Biochemist: The target is a bacterial DNA-binding protein of the MmcQ/YjbR family, with this sequence: MDRITVNPLTFADVCALAATLPSVEVGTSYGTPALKVRDKAFARLWEDGTTLVLKVPFAVRDHLLASAPATYFVTDHYLGYPAVLVRLGAANTEELTPLLEEAWRQVAPKRLLQEHERLHGDSKSQPG

The starting antibody Fv is: VH: EVQLVESGGGLVQPGGSLRLSCAASEFLSLKYIMSWVRQAPGKGLEWVSVIFGGRLTVYADSVKGRFTISRDSSKNTLYLQMNSLRAEDTAVYYCARGYMKLYYDYWGQGTLVTVSS VL: DIQMTQPPSPLFASVGDRVTITCRASQSITNRVAWYQQKPGKAPKLLIYKASNLQSGVPSRFSGSGSETEFTLTISSLQPDDFATYYCQQDYSPYVTFGQGTKVEIK

Co-folded model of the target and the binder:
Amino acid sequence: MDRITVNPLTFADVCALAATLPSVEVGTSYGTPALKVRDKAFARLWEDGTTLVLKVPFAVRDHLLASAPATYFVTDHYLGYPAVLVRLGAANTEELTPLLEEAWRQVAPKRLLQEHERLHGDSKSQPG
Amino acid sequence: EVQLVESGGGLVQPGGSLRLSCAASEFLSLKYIMSWVRQAPGKGLEWVSVIFGGRLTVYADSVKGRFTISRDSSKNTLYLQMNSLRAEDTAVYYCARGYMKLYYDYWGQGTLVTVSS
Amino acid sequence: DIQMTQPPSPLFASVGDRVTITCRASQSITNRVAWYQQKPGKAPKLLIYKASNLQSGVPSRFSGSGSETEFTLTISSLQPDDFATYYCQQDYSPYVTFGQGTKVEIK
């Protein structure tokens, strides 16, 4: 399946999208750049430099694989792991931003989640 | 027009510390990626550090563990805390700005740091 | 780290020449190259971003091309104001790197 790539996303773009999430650090995981919270990775760059390994629940992965197979895939290695592979050349910021937040939620300590919910829920739940 | 003004440079002994400041003339939204880039006398440009938003930081290997980038949005100011300074840290230090990207559309004038006995 | 290599400096040229400056990345970086002009005693000035996009206020005689690993900055007709040092930079990685610079000098 052909992918449409006008301005492919990079790991640097992923860092910019994740910059509002609490306590995120750039480090390494399996020798490639990764985004972490308290040394737990929730996203990492695959060795090819153009694919992002992103933590997601299996149900979310199943949905992504079905709805956007040009962007999201999985290999045999990752079948039993709650992650999806993202082709950064086919991804867009509107879709990837909430997925990064969801990935962060899966590794973030409980107190960070509670603090994030307090700030996010109060300001965003008000009707216009 | 946005202006970036560095300050805090000077002469310091090896092993010493300095804190550089970069004041912006206009509000620095968290969408602005702020960086420090240095240039040793007669040499090329060398990236030092970046801060995405308010807290996500990345450092060049040559300065990691010795330098700390930070920003204070209430003062519209970027900082670079430099500890354990070495002779090879001698350079003009520029602060630079990019909107959601790491190419820099605005640069300060630079501040000179000289590390010498 | 991604190495950015510019050919030996200086590059000698005359006013009116077509000048081409090359930059090679040690791996594919898609189109994520920026070009800067720097004059003595001044901060760098952004010319080109994402390989081929001209920054606002930069004269149209400047252009950029290339992708993946090979990139060029072209000055179609060199002007006296264009004698300067030119740097390429990748912004593909959060670990930014610059080329070593190419100084354009009067022939």

Where does it sit?

Structural biologist: On a helix spanning F11 to A18, the strand around V24 and V26, and nearby loops. Antibody residues carry HC or LC, numbered sequentially along each chain, and unprefixed residues are the target's. Every structure and outcome here is a prediction, with no measured affinity behind it.

Biochemist: Is binding impaired by HC G53->M with LC P94->Q?

Structural biologist: Yes, the prediction is severely impaired, with no reliable pose. LC P94 in CDR-L3 rests against F11, A12 and C15, a nonpolar patch that may not suit glutamine. HC G53 only grazes A19 but may leave no room for methionine. Either change could be responsible.

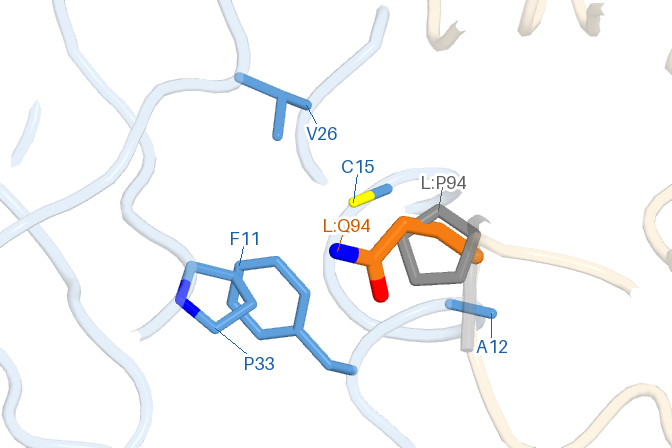
LC P94->Q near F11, A12, C15 and V26, with the old side chain gray, the new one orange and target residues blue. Throughout, dashed lines are the polar contacts of just the one model drawn; some don't hold up in repeat predictions, and the text doesn't count them.

Biochemist: Suppose someone swaps in HC K101->G, LC N31->D and LC P94->A. Is that an upgrade?

Structural biologist: No, a large predicted downgrade, and the docking becomes uncertain. Glycine cannot make the salt bridge from HC K101 in CDR-H3 to D13, and alanine offers the helix less surface than proline. LC N31 merely brushes N7. I can't divide the blame.

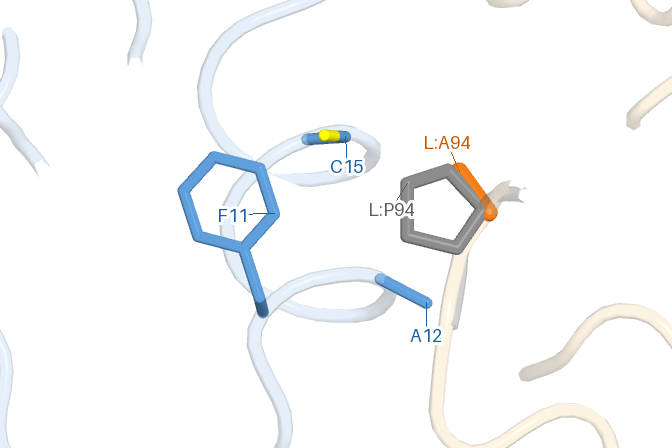
LC P94->A, overlaid on the baseline pose, beside F11, A12 and C15.

Biochemist: If I introduce HC G54->R and HC R55->S, does binding go down?

Structural biologist: No, it goes up in the model, and this mutant becomes the baseline. In CDR-H2, HC R54 now just reaches A19, where glycine had no consistent contact. HC S55 skims S23 and V24, whereas arginine skimmed P22 and S23. Such faint contacts don't explain the gain.

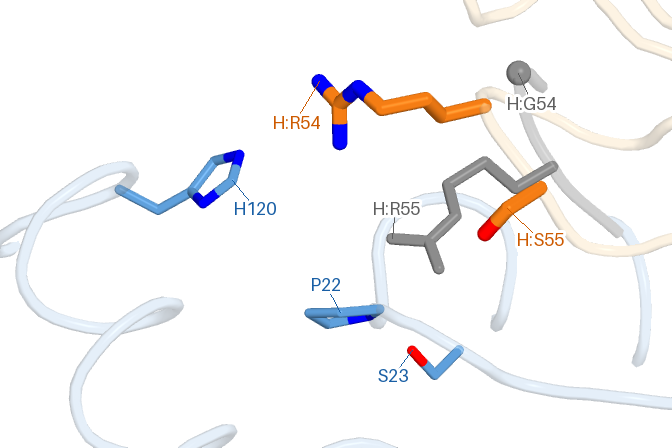
HC G54->R and HC R55->S with P22, S23 and H120.

Biochemist: Do HC L30->I, HC F52->Y and HC L102->Q together weaken or strengthen binding?

Structural biologist: They are predicted to strengthen it, so all three carry forward. HC Y52 covers C15, A16 and A19 as phenylalanine did, HC I30 begins to touch T20, and HC Q102 gives up a marginal contact with A12. Although LC R32 loses its hydrogen bond to the P8 backbone, HC S55 gains one to the S23 backbone, and HC T57 pairs backbone to backbone with V24 and V26. That strand-like pairing may drive the gain, but no single change can claim it.

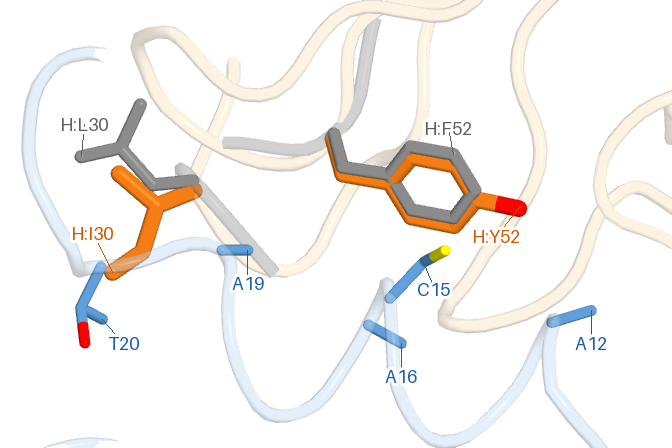
HC F52->Y and HC L30->I with C15, A16, A19 and T20.

Biochemist: Is HC S55->T with LC D91->V worth synthesizing for tighter binding?

Structural biologist: No, it is expected to bind worse. Threonine keeps the hydrogen bond to the S23 backbone and adds one to L21, and LC R32 regains P8. LC V91 still grazes A12 but, unlike aspartate, not T10. The contacts don't account for the decline; extra hydrogen bonds are no guarantee.

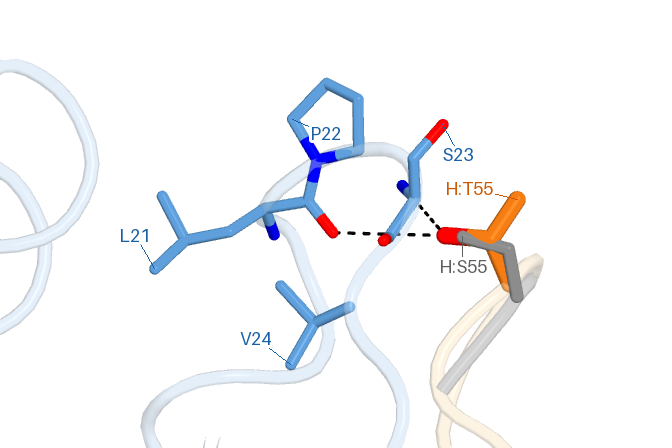
HC S55->T beside L21, P22, S23 and V24.

Biochemist: Does HC Y52->E with LC K50->L improve binding?

Structural biologist: No, predicted binding is much worse, without a dependable pose. Glutamate replaces the ring lying on C15, A16 and A19, and burying a charge there would be costly. LC K50 hardly reaches N7, so I suspect the HC change more, though it isn't isolated.

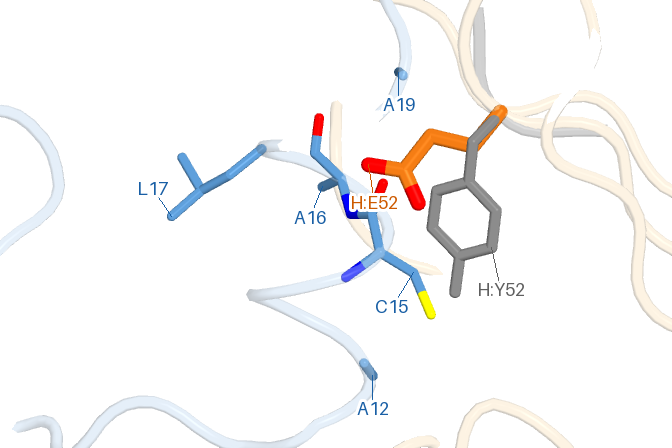
HC Y52->E, overlaid on the baseline pose, near C15, A16 and A19.

Biochemist: Is binding impaired by HC Y52->I, LC D91->N and LC S93->R?

Structural biologist: Yes, heavily in the prediction, which settles on no convincing complex. Isoleucine is hydrophobic, but its branched shape may not cover the helix as a flat ring does. LC D91 and LC S93 both lie at the edge of A12, where altered charge or bulk could also hurt.

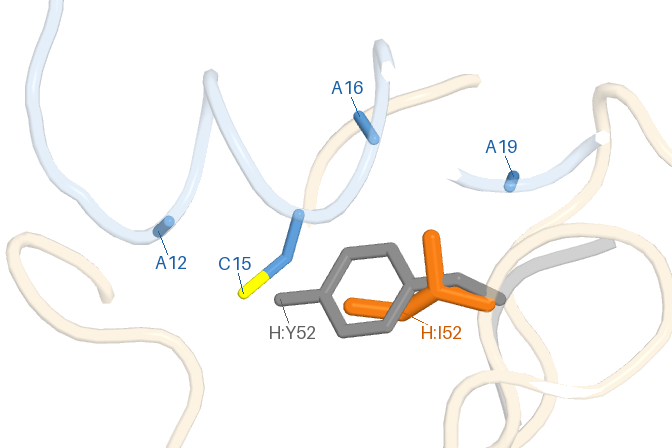
HC Y52->I, overlaid on the baseline pose, near A12, C15, A16 and A19.

Biochemist: Would LC Y92->F, LC Y95->P and LC V96->A be an upgrade?

Structural biologist: No, a steep computed downgrade, with the placement unresolved. LC Y92 lies against T10 and hydrogen-bonds to it through its own backbone, while its bond to the G49 backbone presumably needs the hydroxyl that phenylalanine lacks. Proline removes the LC Y95 ring from V26 and could reshape CDR-L3. LC V96 has no lasting target contact.

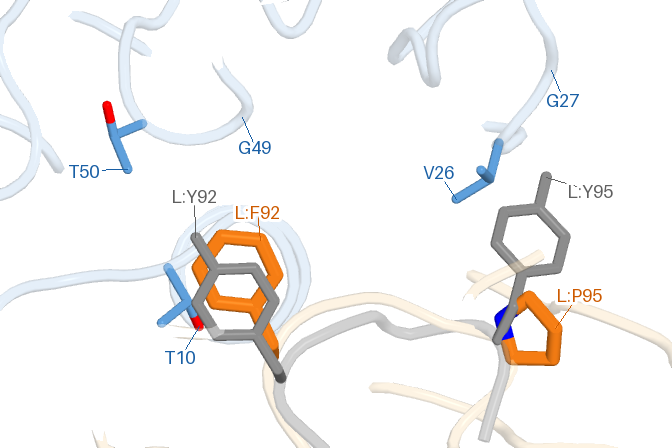
LC Y92->F and LC Y95->P with T10, V26, G49 and T50.

Biochemist: So if I introduce HC G53->A and LC Y92->R, does binding go down?

Structural biologist: Yes, it drops sharply in the model, and no pose is trustworthy. Arginine puts a flexible, charged chain where a ring meets T10. HC G53, beside A19, may need glycine's small size or backbone freedom, but both of its replacements come with other changes.

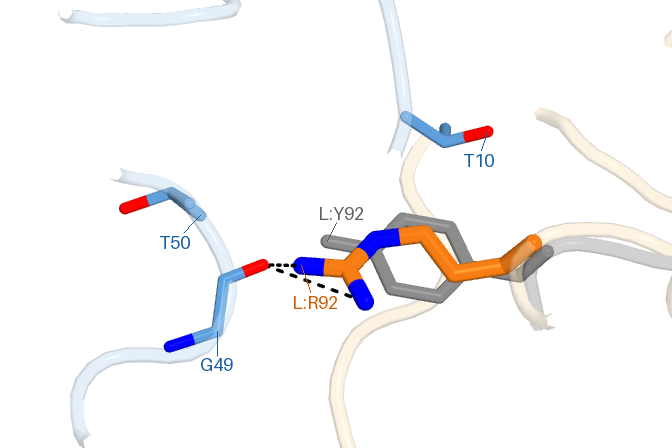
LC Y92->R with T10, G49 and T50.

Biochemist: Do HC Y52->W, LC N31->F and LC Y92->W weaken or strengthen binding?

Structural biologist: They weaken it greatly in the prediction. Yet HC W52 still covers C15, A16 and A19, and LC F31 presses on N7, which asparagine only brushed. LC W92 keeps both T10 interactions and leans on G49 instead of hydrogen-bonding to it. The larger rings may strain the fit, but the contacts offer no clear cause.

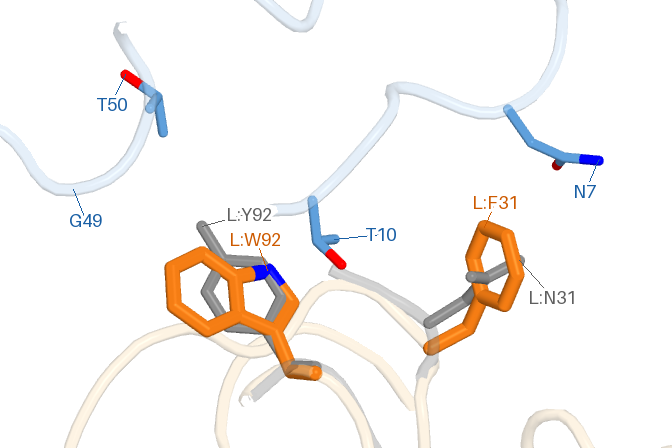
LC Y92->W and LC N31->F with N7, T10, G49 and T50.

Biochemist: Is HC Y59->E worth making if I want tighter binding?

Structural biologist: Probably not; predicted binding looks unchanged, so the baseline stays. Tyrosine lightly touches E25, while glutamate makes no regular contact. HC Y52 slips off A19, and the hydrogen bonds from HC S55 to S23 and HC T57 to V24 disappear, at surprisingly little cost. This side chain seems peripheral.

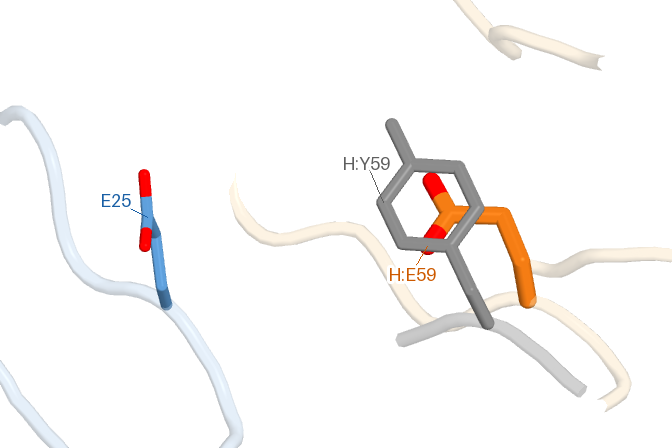
HC Y59->E next to E25.

Biochemist: Does HC L56->W with LC Y95->S improve binding?

Structural biologist: No, the model makes it far worse and cannot place the antibody with confidence. HC L56 nestles among C15, A18, A19 and V24, between helix and strand, where tryptophan is probably too large. Serine also removes the ring covering V26, so both are suspects.

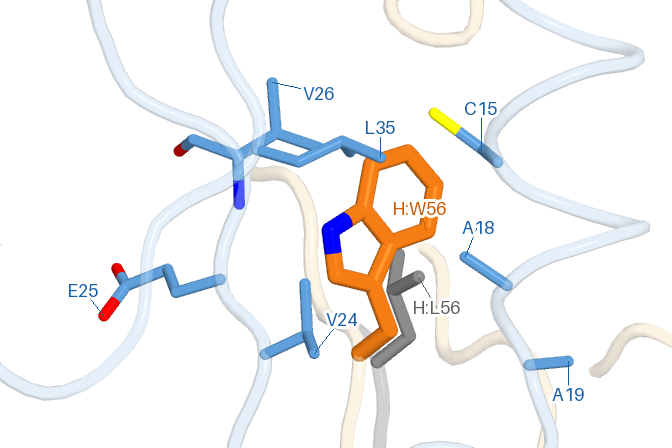
HC L56->W, overlaid on the baseline pose, among C15, A18, A19 and V24.

Biochemist: Is binding impaired by HC L56->V?

Structural biologist: Not at all; predicted binding is enhanced, giving a new baseline. Valine keeps C15, A18 and V24 and releases A19. HC R54 now forms a backbone-to-backbone hydrogen bond with A19, while HC S55 forms one with V24 and settles against P22. HC Y52 loses A19 and LC Y92 loses its G49 bond. I infer that a shorter, strand-favoring side chain lets the CDR-H2 backbone sit closer.

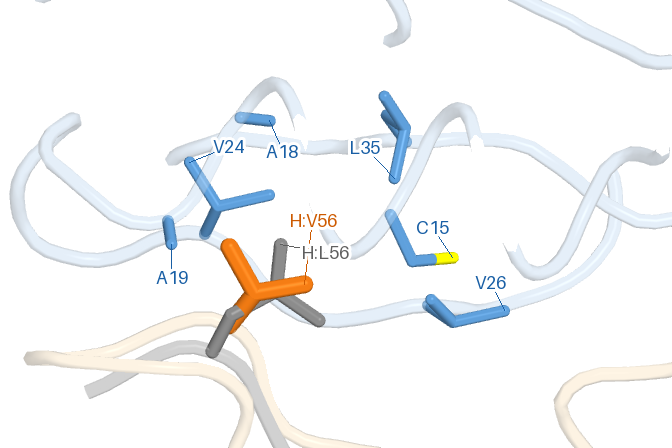
HC L56->V among C15, A18, A19 and V24.

Biochemist: Suppose someone swaps in HC S55->L and LC S93->Y. An upgrade?

Structural biologist: No, a major predicted downgrade, leaving no credible pose. HC S55 fits against P22 and hydrogen-bonds to the backbones of L21, S23 and V24. Leucine adds bulk and has no hydroxyl to offer that loop. Tyrosine replacing LC S93 could also crowd A12.

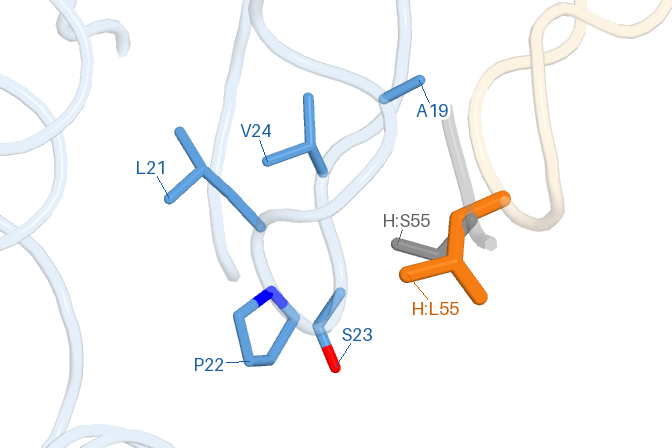
HC S55->L beside L21, P22, S23 and V24.

Biochemist: If I introduce LC Y92->L, does binding go down?

Structural biologist: Yes, the computed binding drops. Leucine keeps the backbone hydrogen bond and packing with T10, and the only loss is across the interface, where HC I30 comes away from T20. Tyrosine's shape may help seat the whole antibody, though the local contacts don't show how.

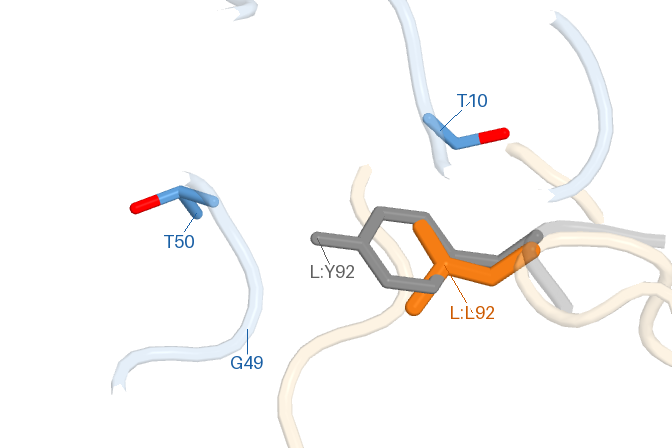
LC Y92->L with T10, G49 and T50.

Biochemist: Which design comes out best?

Structural biologist: The one carrying HC L30->I, HC F52->Y, HC G54->R, HC R55->S, HC L56->V and HC L102->Q, with LC unchanged. It is predicted to bind far better than the start, with a confidently modelled interface. Its sequence is: VH: EVQLVESGGGLVQPGGSLRLSCAASEFLSIKYIMSWVRQAPGKGLEWVSVIYGRSVTVYADSVKGRFTISRDSSKNTLYLQMNSLRAEDTAVYYCARGYMKQYYDYWGQGTLVTVSS VL: DIQMTQPPSPLFASVGDRVTITCRASQSITNRVAWYQQKPGKAPKLLIYKASNLQSGVPSRFSGSGSETEFTLTISSLQPDDFATYYCQQDYSPYVTFGQGTKVEIK

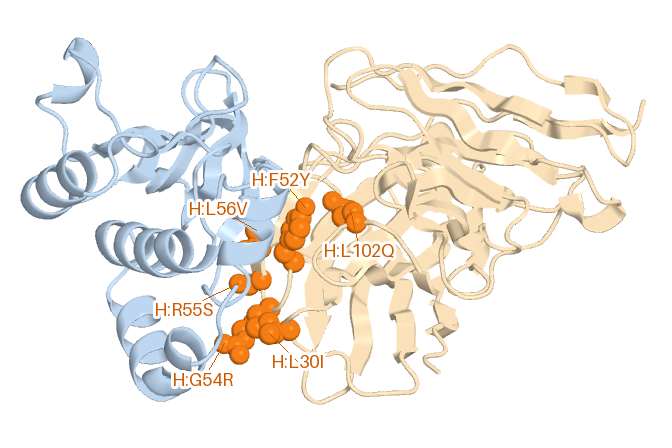
The final complex, with the target pale blue, the antibody pale orange and side chains that differ from the start as orange spheres.

Biochemist: What does this target want from a binder?

Structural biologist: The predictions favor a CDR-H2 whose backbone, from HC R54 to HC T57, hydrogen-bonds with A19, V24 and V26. They favor a small polar HC S55 by the P22 loop and, with the clearest evidence, a compact hydrophobic HC V56 between helix and strand. HC Y52 supplies a ring over C15 and A16, and LC P94 covers F11, A12 and C15. The positive HC K101 and LC R32 pair with D13, LC Y92 holds T10, and LC Y95 and HC V58 cover V26.

Avoid leucine in place of LC Y92. Be wary of bulk at HC 53, 55 and 56, of replacing the HC Y52 ring with a charged, branched or larger side chain, and of disturbing LC P94 or LC Y95, though those warnings rest on combined changes.